Designing a minibinder for a gamma-butyrobetaine hydroxylase-like domain

The surface this binder covers includes an exposed strand edge, a second strand running into an arginine-bearing loop, and nonpolar side chains between them. It belongs to a gamma-butyrobetaine hydroxylase-like N-terminal domain-containing protein from Alphaproteobacteria.

Target sequence: MPNTDAETVARPWPVELVFQASAKSLRARFDDGMTFEIPYELLRVESPSAEVQGHSAAGKKWVAGKGDVGVLRAEPVGRYAVRLIFDDGHDSGIFTWDWLYRLGRDQDRLLADYRRAVGET

Starting binder, 68 residues: PSFRPSVEGRYLAINLGDYVIYFEVDDDGNLRIRFERVEEPPPDFPTAESEEEAERYFREFQERYLPR

The predicted pose of the binder on its target:
């Protein structure tokens, strides 16, 4: 299969996304059998938006105070991503399925890095 | 399709050809999005003619069935 370098093309696709309002988390189930519980806080502070990620690692913005953020809406973008609308007004992040999978897989490290970065607040 | 209508939920399916995106609001107000490849689109669901139209349907569904 010329379009299947096994690691690149075998990327898991979502089967189901559940935005859980009271738990403030996204349950993401993928076609490789993995299921992740991703806190809305993590989705918000690791949003793929340029406003958060910047142009380089030095430009990344560590946004504090998002422990209670909600997700108001989720809008599919084509067949490859979802745009999330947060209740704090942030709506510029387009979360590809690869981005969501990585957040689920790496969430413990990402949250630890975030908490260390914003610990003065 | 493998999706069942929720008895108490709100349900939307958008057919994009051999790929269907299902939106449902459950009894707790949670938004559920399911993704399915299908051989034949469900005939009783709205069909979008473009991805832009599908995005509009998803937005309007959420406006109607999810609180602000």
């Amino acid at each position: 299969m010329p379009n299947t370098d096994a690691e690149t093309v075998a990327r898991p696709w979502p089967v189901e996304l559940v935005f859980q309002a009271s738990a403030k988390s996204l349950r993401a189930r993928f076609d490789d059998g993995m299921t992740f519980e991703i806190p809305y806080e993590l989705l918000r502070v690791e949003s793929p938006s340029a406003e958060v990620q910047g142009h380089s690692a030095a430009g990344k913005k560590w946004v504090a105070g998002k422990g209670d953020v909600g997700v108001l809406r989720a809008e599919p973008v084509g067949r490859y991503a979802v745009r999330l609308i947060f209740d704090d007004g942030h709506d510029s992040g387009i979360f590809t399925w690869d981005w969501l999978y990585r957040l689920g897989r790496d969430q413990d490290r990402l949250l630890a890095d975030y908490r260390r970065a914003v610990g003065e607040t | 399709p493998s999706f069942r209508p929720s008895v108490e939920g709100r349900y939307l399916a958008i057919n994009l050809g051999d790929y269907v995106i299902y939106f449902e609001v459950d009894d707790d107000g949670n938004l559920r999005i399911r993704f399915e490849r299908v051989e034949e689109p469900p005939p009783d669901f709205p069909t979008a003619e473009s991805e832009e139209e599908a995005e509009r349907y998803f937005r309007e569904f959420q406006e109607r069935y999810l609180p602000r």

Binder strand 4 pairs with the backbone of target V15, L17 and F19, while the binder's helix lies along target R73 to G78. All structures and binding verdicts here are computed, with no experiment behind them. Residues belong to the binder unless identified as the target's.

1. Loop residue G17 has no steady target contact. Does the G17L candidate lose affinity? Prediction: No, affinity is preserved. Leucine rests against target R79, apparently adding little, and the starting design stays.

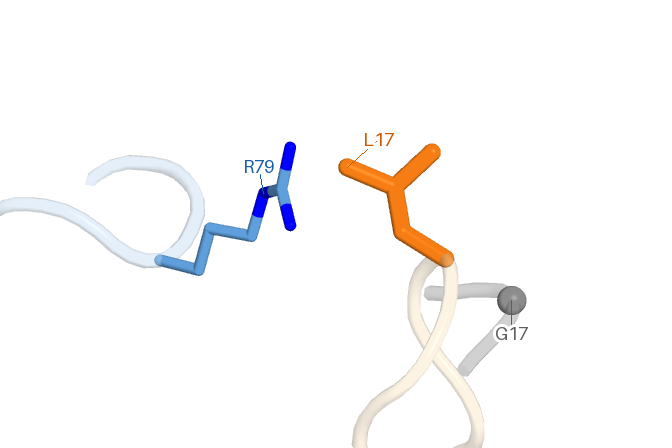
G17L beside target R79, with the old binder overlaid on the new pose, the old residue gray, the new orange and the target blue. These views use one predicted model apiece and draw its polar contacts as dashes; some don't hold up in repeat predictions, and the text doesn't count them.

2. F45, also in a loop, makes no lasting contact with the target. Does F45Y make a better binder? Prediction: No, it is no different. Tyrosine does not engage either, and the salt bridge from R59 to target E75 disappears without evident cost. The replacement is not kept.

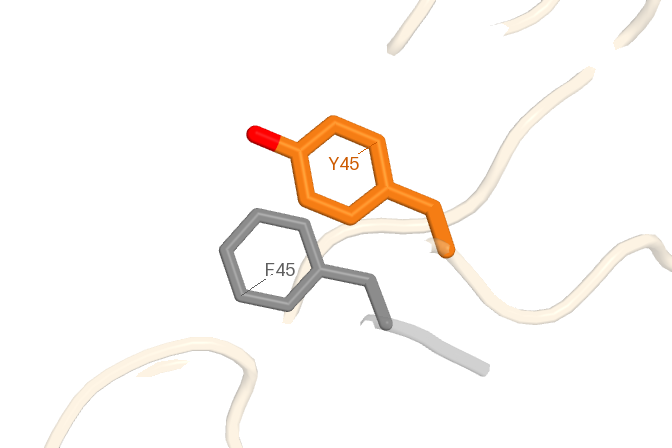
F45Y, with no target residue near enough to draw.

3. Helix residue E51 lies against target G78. What is the binding verdict on E51Q? Prediction: Indifferent, with no real change. Glutamine hydrogen-bonds to the backbone of target P76 and G78 and touches target V77, perhaps merely replacing bonds to water. E51 stays.

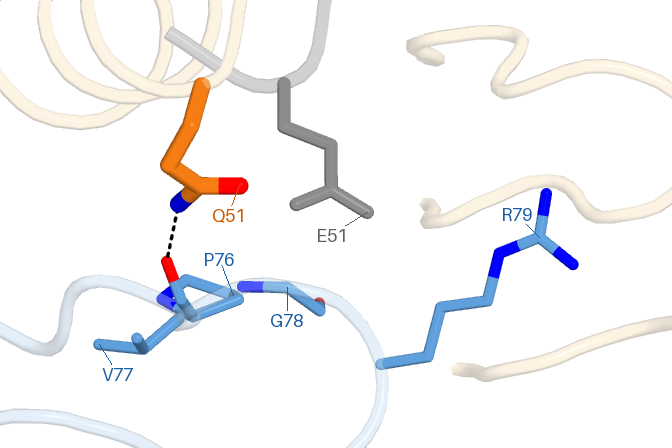
E51Q with target P76, V77, G78 and R79.

4. Y19 on strand 3 touches target W13 and R79, while R32 on strand 4 and R59 in the helix form salt bridges with target E16 and E75, respectively. Would Y19R, R32E and R59K give a firmer hold? Prediction: No, a weaker one. Both bridges go, and R19 contacts only target W13. E32 now faces target E16, so repulsion may contribute.

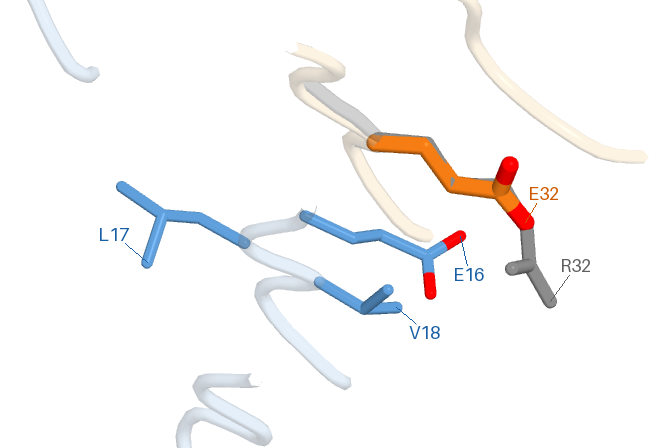
R32E with target E16, L17 and V18.

5. Does Y19Q alone, replacing the ring against target W13 and R79, cost affinity? Prediction: No, affinity holds. Glutamine only grazes target R79, suggesting that the ring is dispensable. The starting design remains the best design so far.

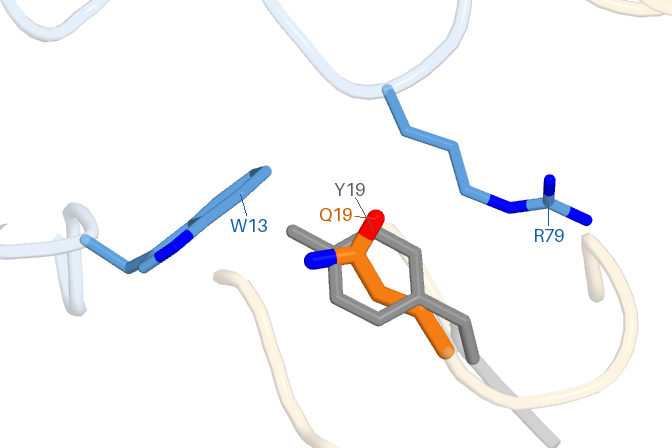
Y19Q with target W13 and R79.

6. L16 on strand 2 touches target R79, L31 on strand 4 touches target F19, and helix residue Q62 hydrogen-bonds to the backbone of target A74. Do L16D, L31W and Q62F make a better binder? Prediction: No, a worse one. D16 forms a salt bridge with target R79 as D18 loses its own, and both new rings contact target R73 and A74. These gains may not repay the lost hydrogen bonds at positions 16 and 62.

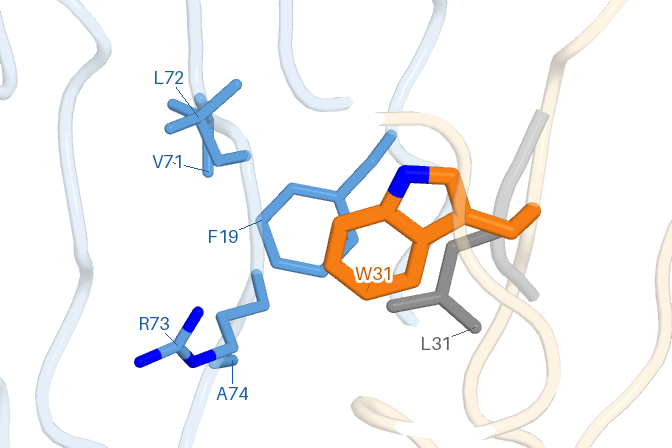
L31W with target F19, R73, A74 and their neighbours.

7. L16 meets target R79. On strand 4, N30 bonds to the backbone of target A21, and F35 nestles among target P14, L17 and W97. What is the verdict on L16R, N30A and F35N? Prediction: Unfavorable, with far weaker binding. The binder can no longer be placed reliably. Removing a ring from a nonpolar patch is a plausible cause, though F35N is not tested alone.

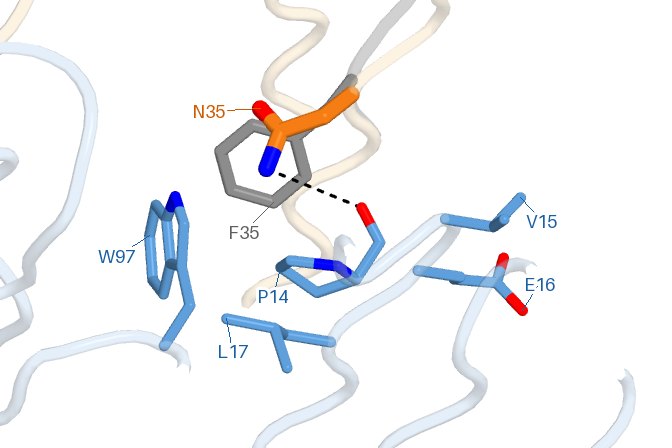
F35N with target P14 to L17 and W97.

8. L16 contacts target R79, Q62 contacts target R73 and A74, and terminal R68 brushes target L72 and R73. Would L16R, Q62I and R68T tighten the grip? Prediction: No, they loosen it. R16 bonds to the backbone of target G78, T68 makes no steady contact, and I62 still touches target R73. Isoleucine's side chain cannot hydrogen-bond to target A74, which may account for some of the loss.

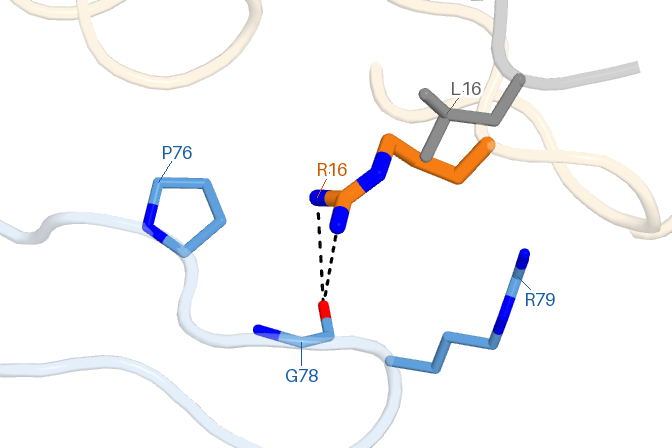
L16R with target P76, G78 and R79.

9. L31 leans on target F19, helix residue E55 skims target P76 to G78, and R59 pairs with target E75. Does a candidate with L31K, E55D and R59F lose affinity? Prediction: Yes, affinity falls. K31 keeps the strand pairing and bonds to the backbone of target L72, but D55 and F59 disengage. N30 and Q62 also lose their hydrogen bonds to the target, so the cost may be spread out.

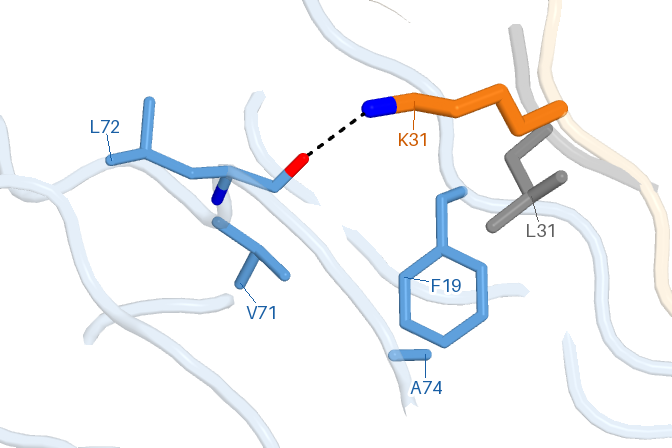
L31K with target F19, V71, L72 and A74.

10. P5 on strand 1 and G29 on strand 4 lack steady target contacts, and helix residue E63 scarcely reaches target R73. Do P5E, G29N and E63D improve the binder? Prediction: Yes, they do. D63 forms a salt bridge with target R73, N29 brushes target F19 and A21, and E5 stays clear. The shorter acid may position its charge better, although its share is not isolated. All three replacements carry forward.

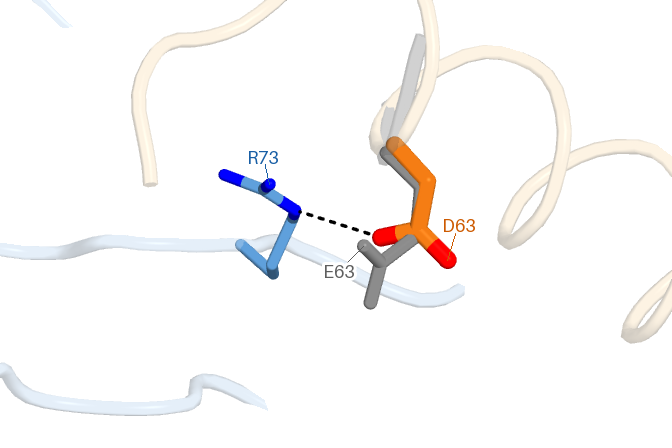
E63D with target R73.

11. L31 touches target F19, R37 on the same strand has no steady partner, and D63 pairs with target R73. What is the verdict on L31D, R37E and D63N? Prediction: No real change in binding. D31 keeps only its backbone pairing, E37 stays unengaged, and N63 hydrogen-bonds to target R73. A new salt bridge from E51 to target R79 may help offset the losses. None is kept.

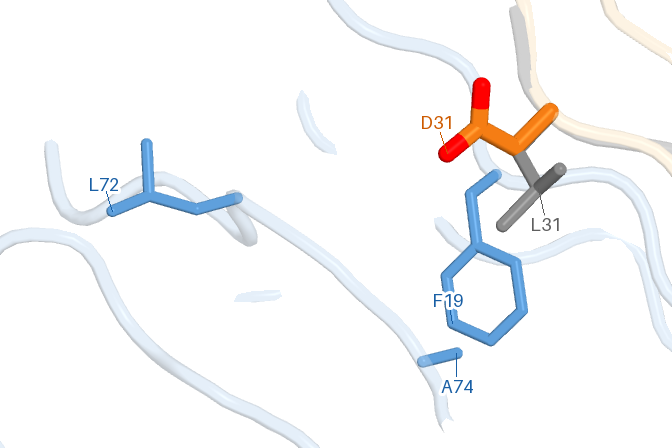
L31D with target F19, L72 and A74.

12. S6 on strand 1 is off the interface, E51 touches target G78, and Q62 bonds to target A74. Would S6V, E51P and Q62W make the binder hold more firmly? Prediction: No, far less firmly. V6 stays clear, P51 grazes target G78, and W62 covers target R73 to E75 without the hydrogen bond. The backbone bond from P67 to target R73 also goes. These losses may matter, and proline may disturb the helix.

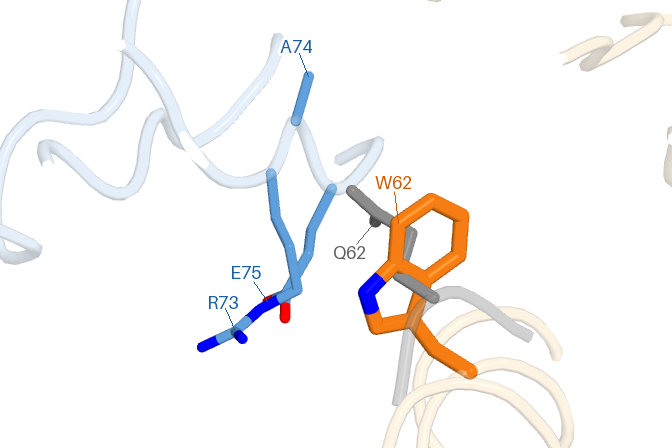
Q62W with target R73, A74 and E75, the old binder overlaid on the new pose.

13. I33 on strand 4 pairs with the backbone of target L17, E51 touches target G78, and R59 bridges to target E75. Do I33V, E51D and R59K cost affinity? Prediction: No, it is preserved. Valine keeps the pairing, while D51 and K59 make only faint contacts, suggesting that neither original helix contact is essential. The best design so far is unchanged.

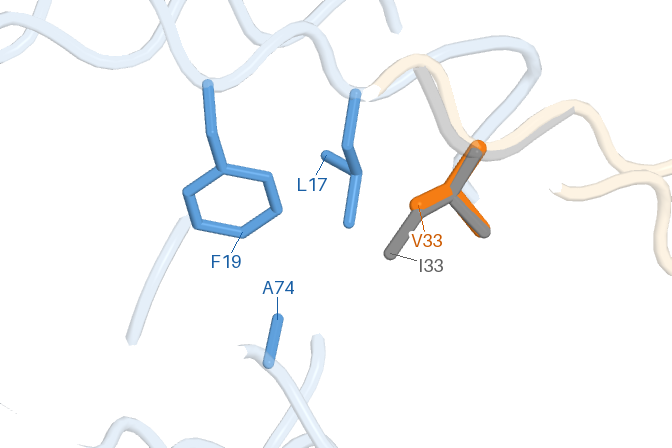
I33V with target L17, F19 and A74.

14. Y19 contacts target W13 and R79, R34 on strand 4 skims target V15 and E16, and tail residue L66 rests on target R73. Do Y19E, R34M and L66I make a better binder? Prediction: No, a poorer one. M34 lies against target E16, but E19 only brushes target R79, and I66 target L72. P67 again loses its bond, so a looser tail around target R73 may contribute.

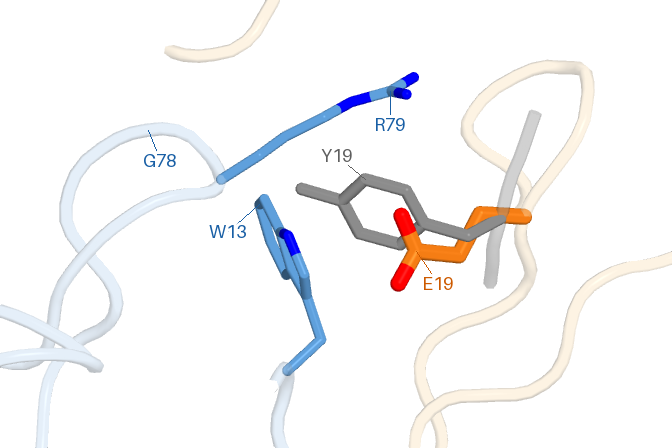
Y19E with target W13, G78 and R79.

15. Helix residue E55 makes glancing contact with target P76, V77 and G78. What is the verdict on E55L? Prediction: Favorable, with stronger binding. L55 and R59 both settle against target E75, and I21 meets target P76. Leucine probably helps by offering nonpolar surface and removing a negative charge near the target's glutamate. E55L carries forward.

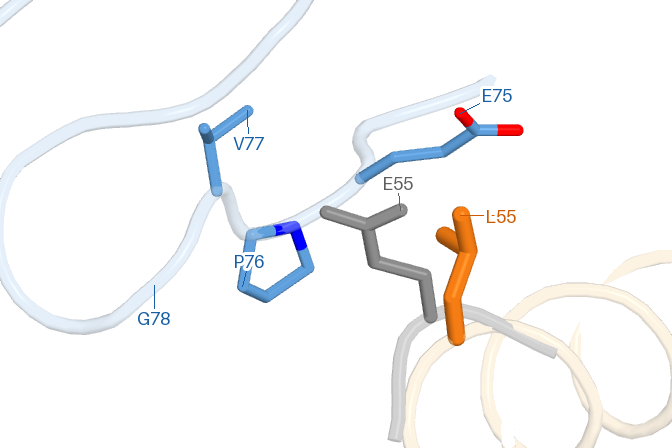
E55L with target E75, P76, V77 and G78.

16. Loop residue D18 forms a salt bridge with target R79, while I21 and F23 on strand 3 press on target P76. Would D18E, I21W and F23Y strengthen the hold? Prediction: No, they weaken it. E18 disengages, W21 reaches target P76, R79, V82 and W97, and Y23 trades its packing for a bond to the backbone of target A74. The larger side chains may crowd this patch.

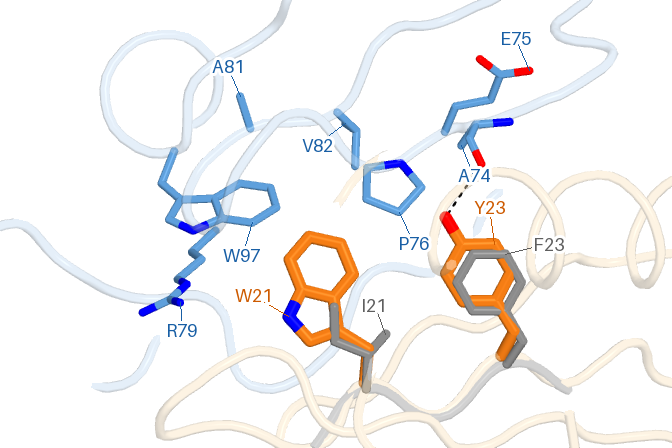
I21W and F23Y with target residues including A74, P76, R79, V82 and W97.

17. D18 pairs with target R79, Y19 contacts target W13 and R79, and loop residue E49 has no steady partner. Does a candidate with D18G, Y19Q and E49K lose affinity? Prediction: No, it gains affinity. Q19 lies against target R79, while G18 and K49 make no lasting contact. The contacts do not explain the gain, and Y19Q alone is neutral in the starting design. All three carry forward.

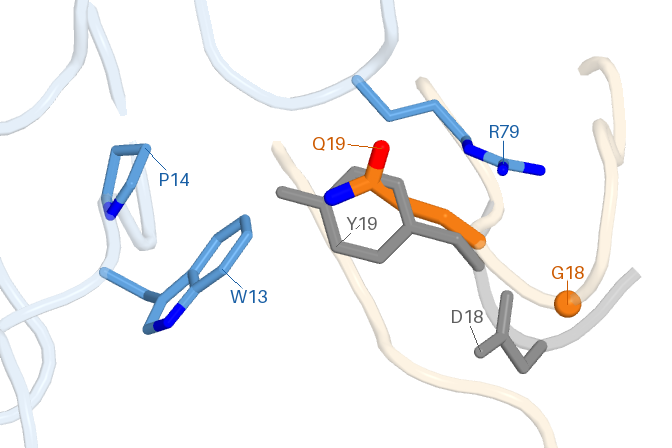
Y19Q and D18G with target W13, P14 and R79.

18. G17 grazes target R79, E51 touches target G78, and the backbone of tail residue P67 bonds to target R73. Do G17L, E51Q and P67K improve the binder? Prediction: No, they make it worse. L17 and Q51 add contacts along target P76 to R79, but K67 and L66 let go of target R73. G17L and E51Q are each neutral in the starting design, which casts suspicion on P67K, though the background now differs.

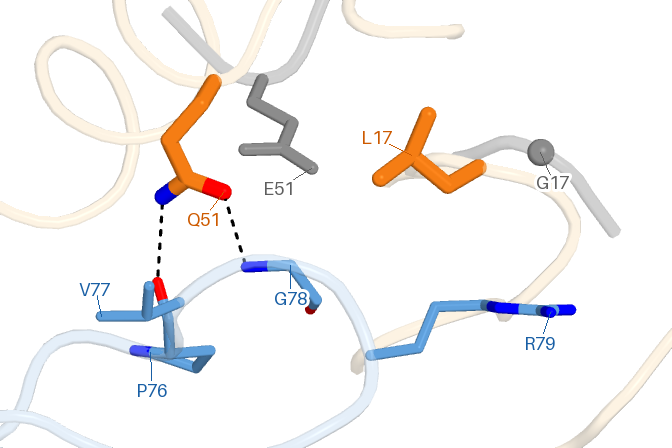
E51Q and G17L with target P76, V77, G78 and R79.

The best design overall is candidate 17, predicted to bind far better than the start. It carries P5E, D18G, Y19Q, G29N, E49K, E55L and E63D.

Final sequence: PSFRESVEGRYLAINLGGQVIYFEVDDDNNLRIRFERVEEPPPDFPTAKSEEEALRYFREFQDRYLPR

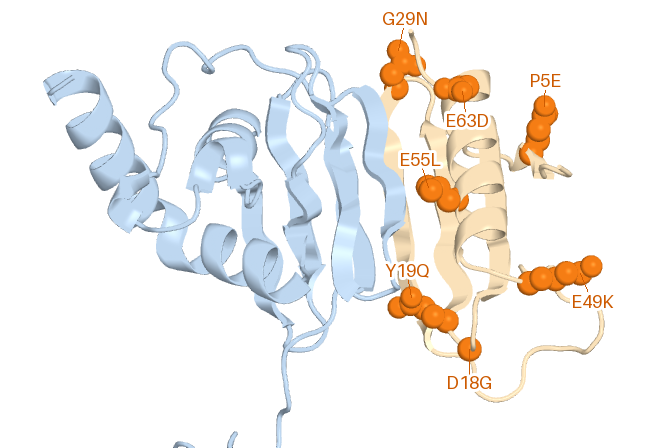
The final complex, with the target pale blue, the binder pale orange and side chains that differ from the start as orange spheres.

What does this target want from a binder? The predictions favor a strand that pairs through positions 31, 33 and 35 with target F19, L17 and V15. Side chains at 31 and 33 have some freedom, while the favored designs keep aromatic F35 against target P14, L17 and W97, and positive R32 beside target E16. Nonpolar I21, F23 and F58 surround target P76, and leucine at 55, the only replacement shown to help alone, meets target E75. Q62 supplies an amide for the backbone of target A74, while acidic D63, nonpolar L66 and the P67 backbone gather around target R73.

The predictions lean against charged residues at 16, an acid at 32, a small polar residue at 35, extra bulk at 21 and 23, nonpolar residues at 62, and changes that release the tail. Each of these warnings comes from combined replacements, so individual blame is uncertain. Extra contacts do not reliably improve predicted binding, and the salt bridges from D18 and R59 appear dispensable.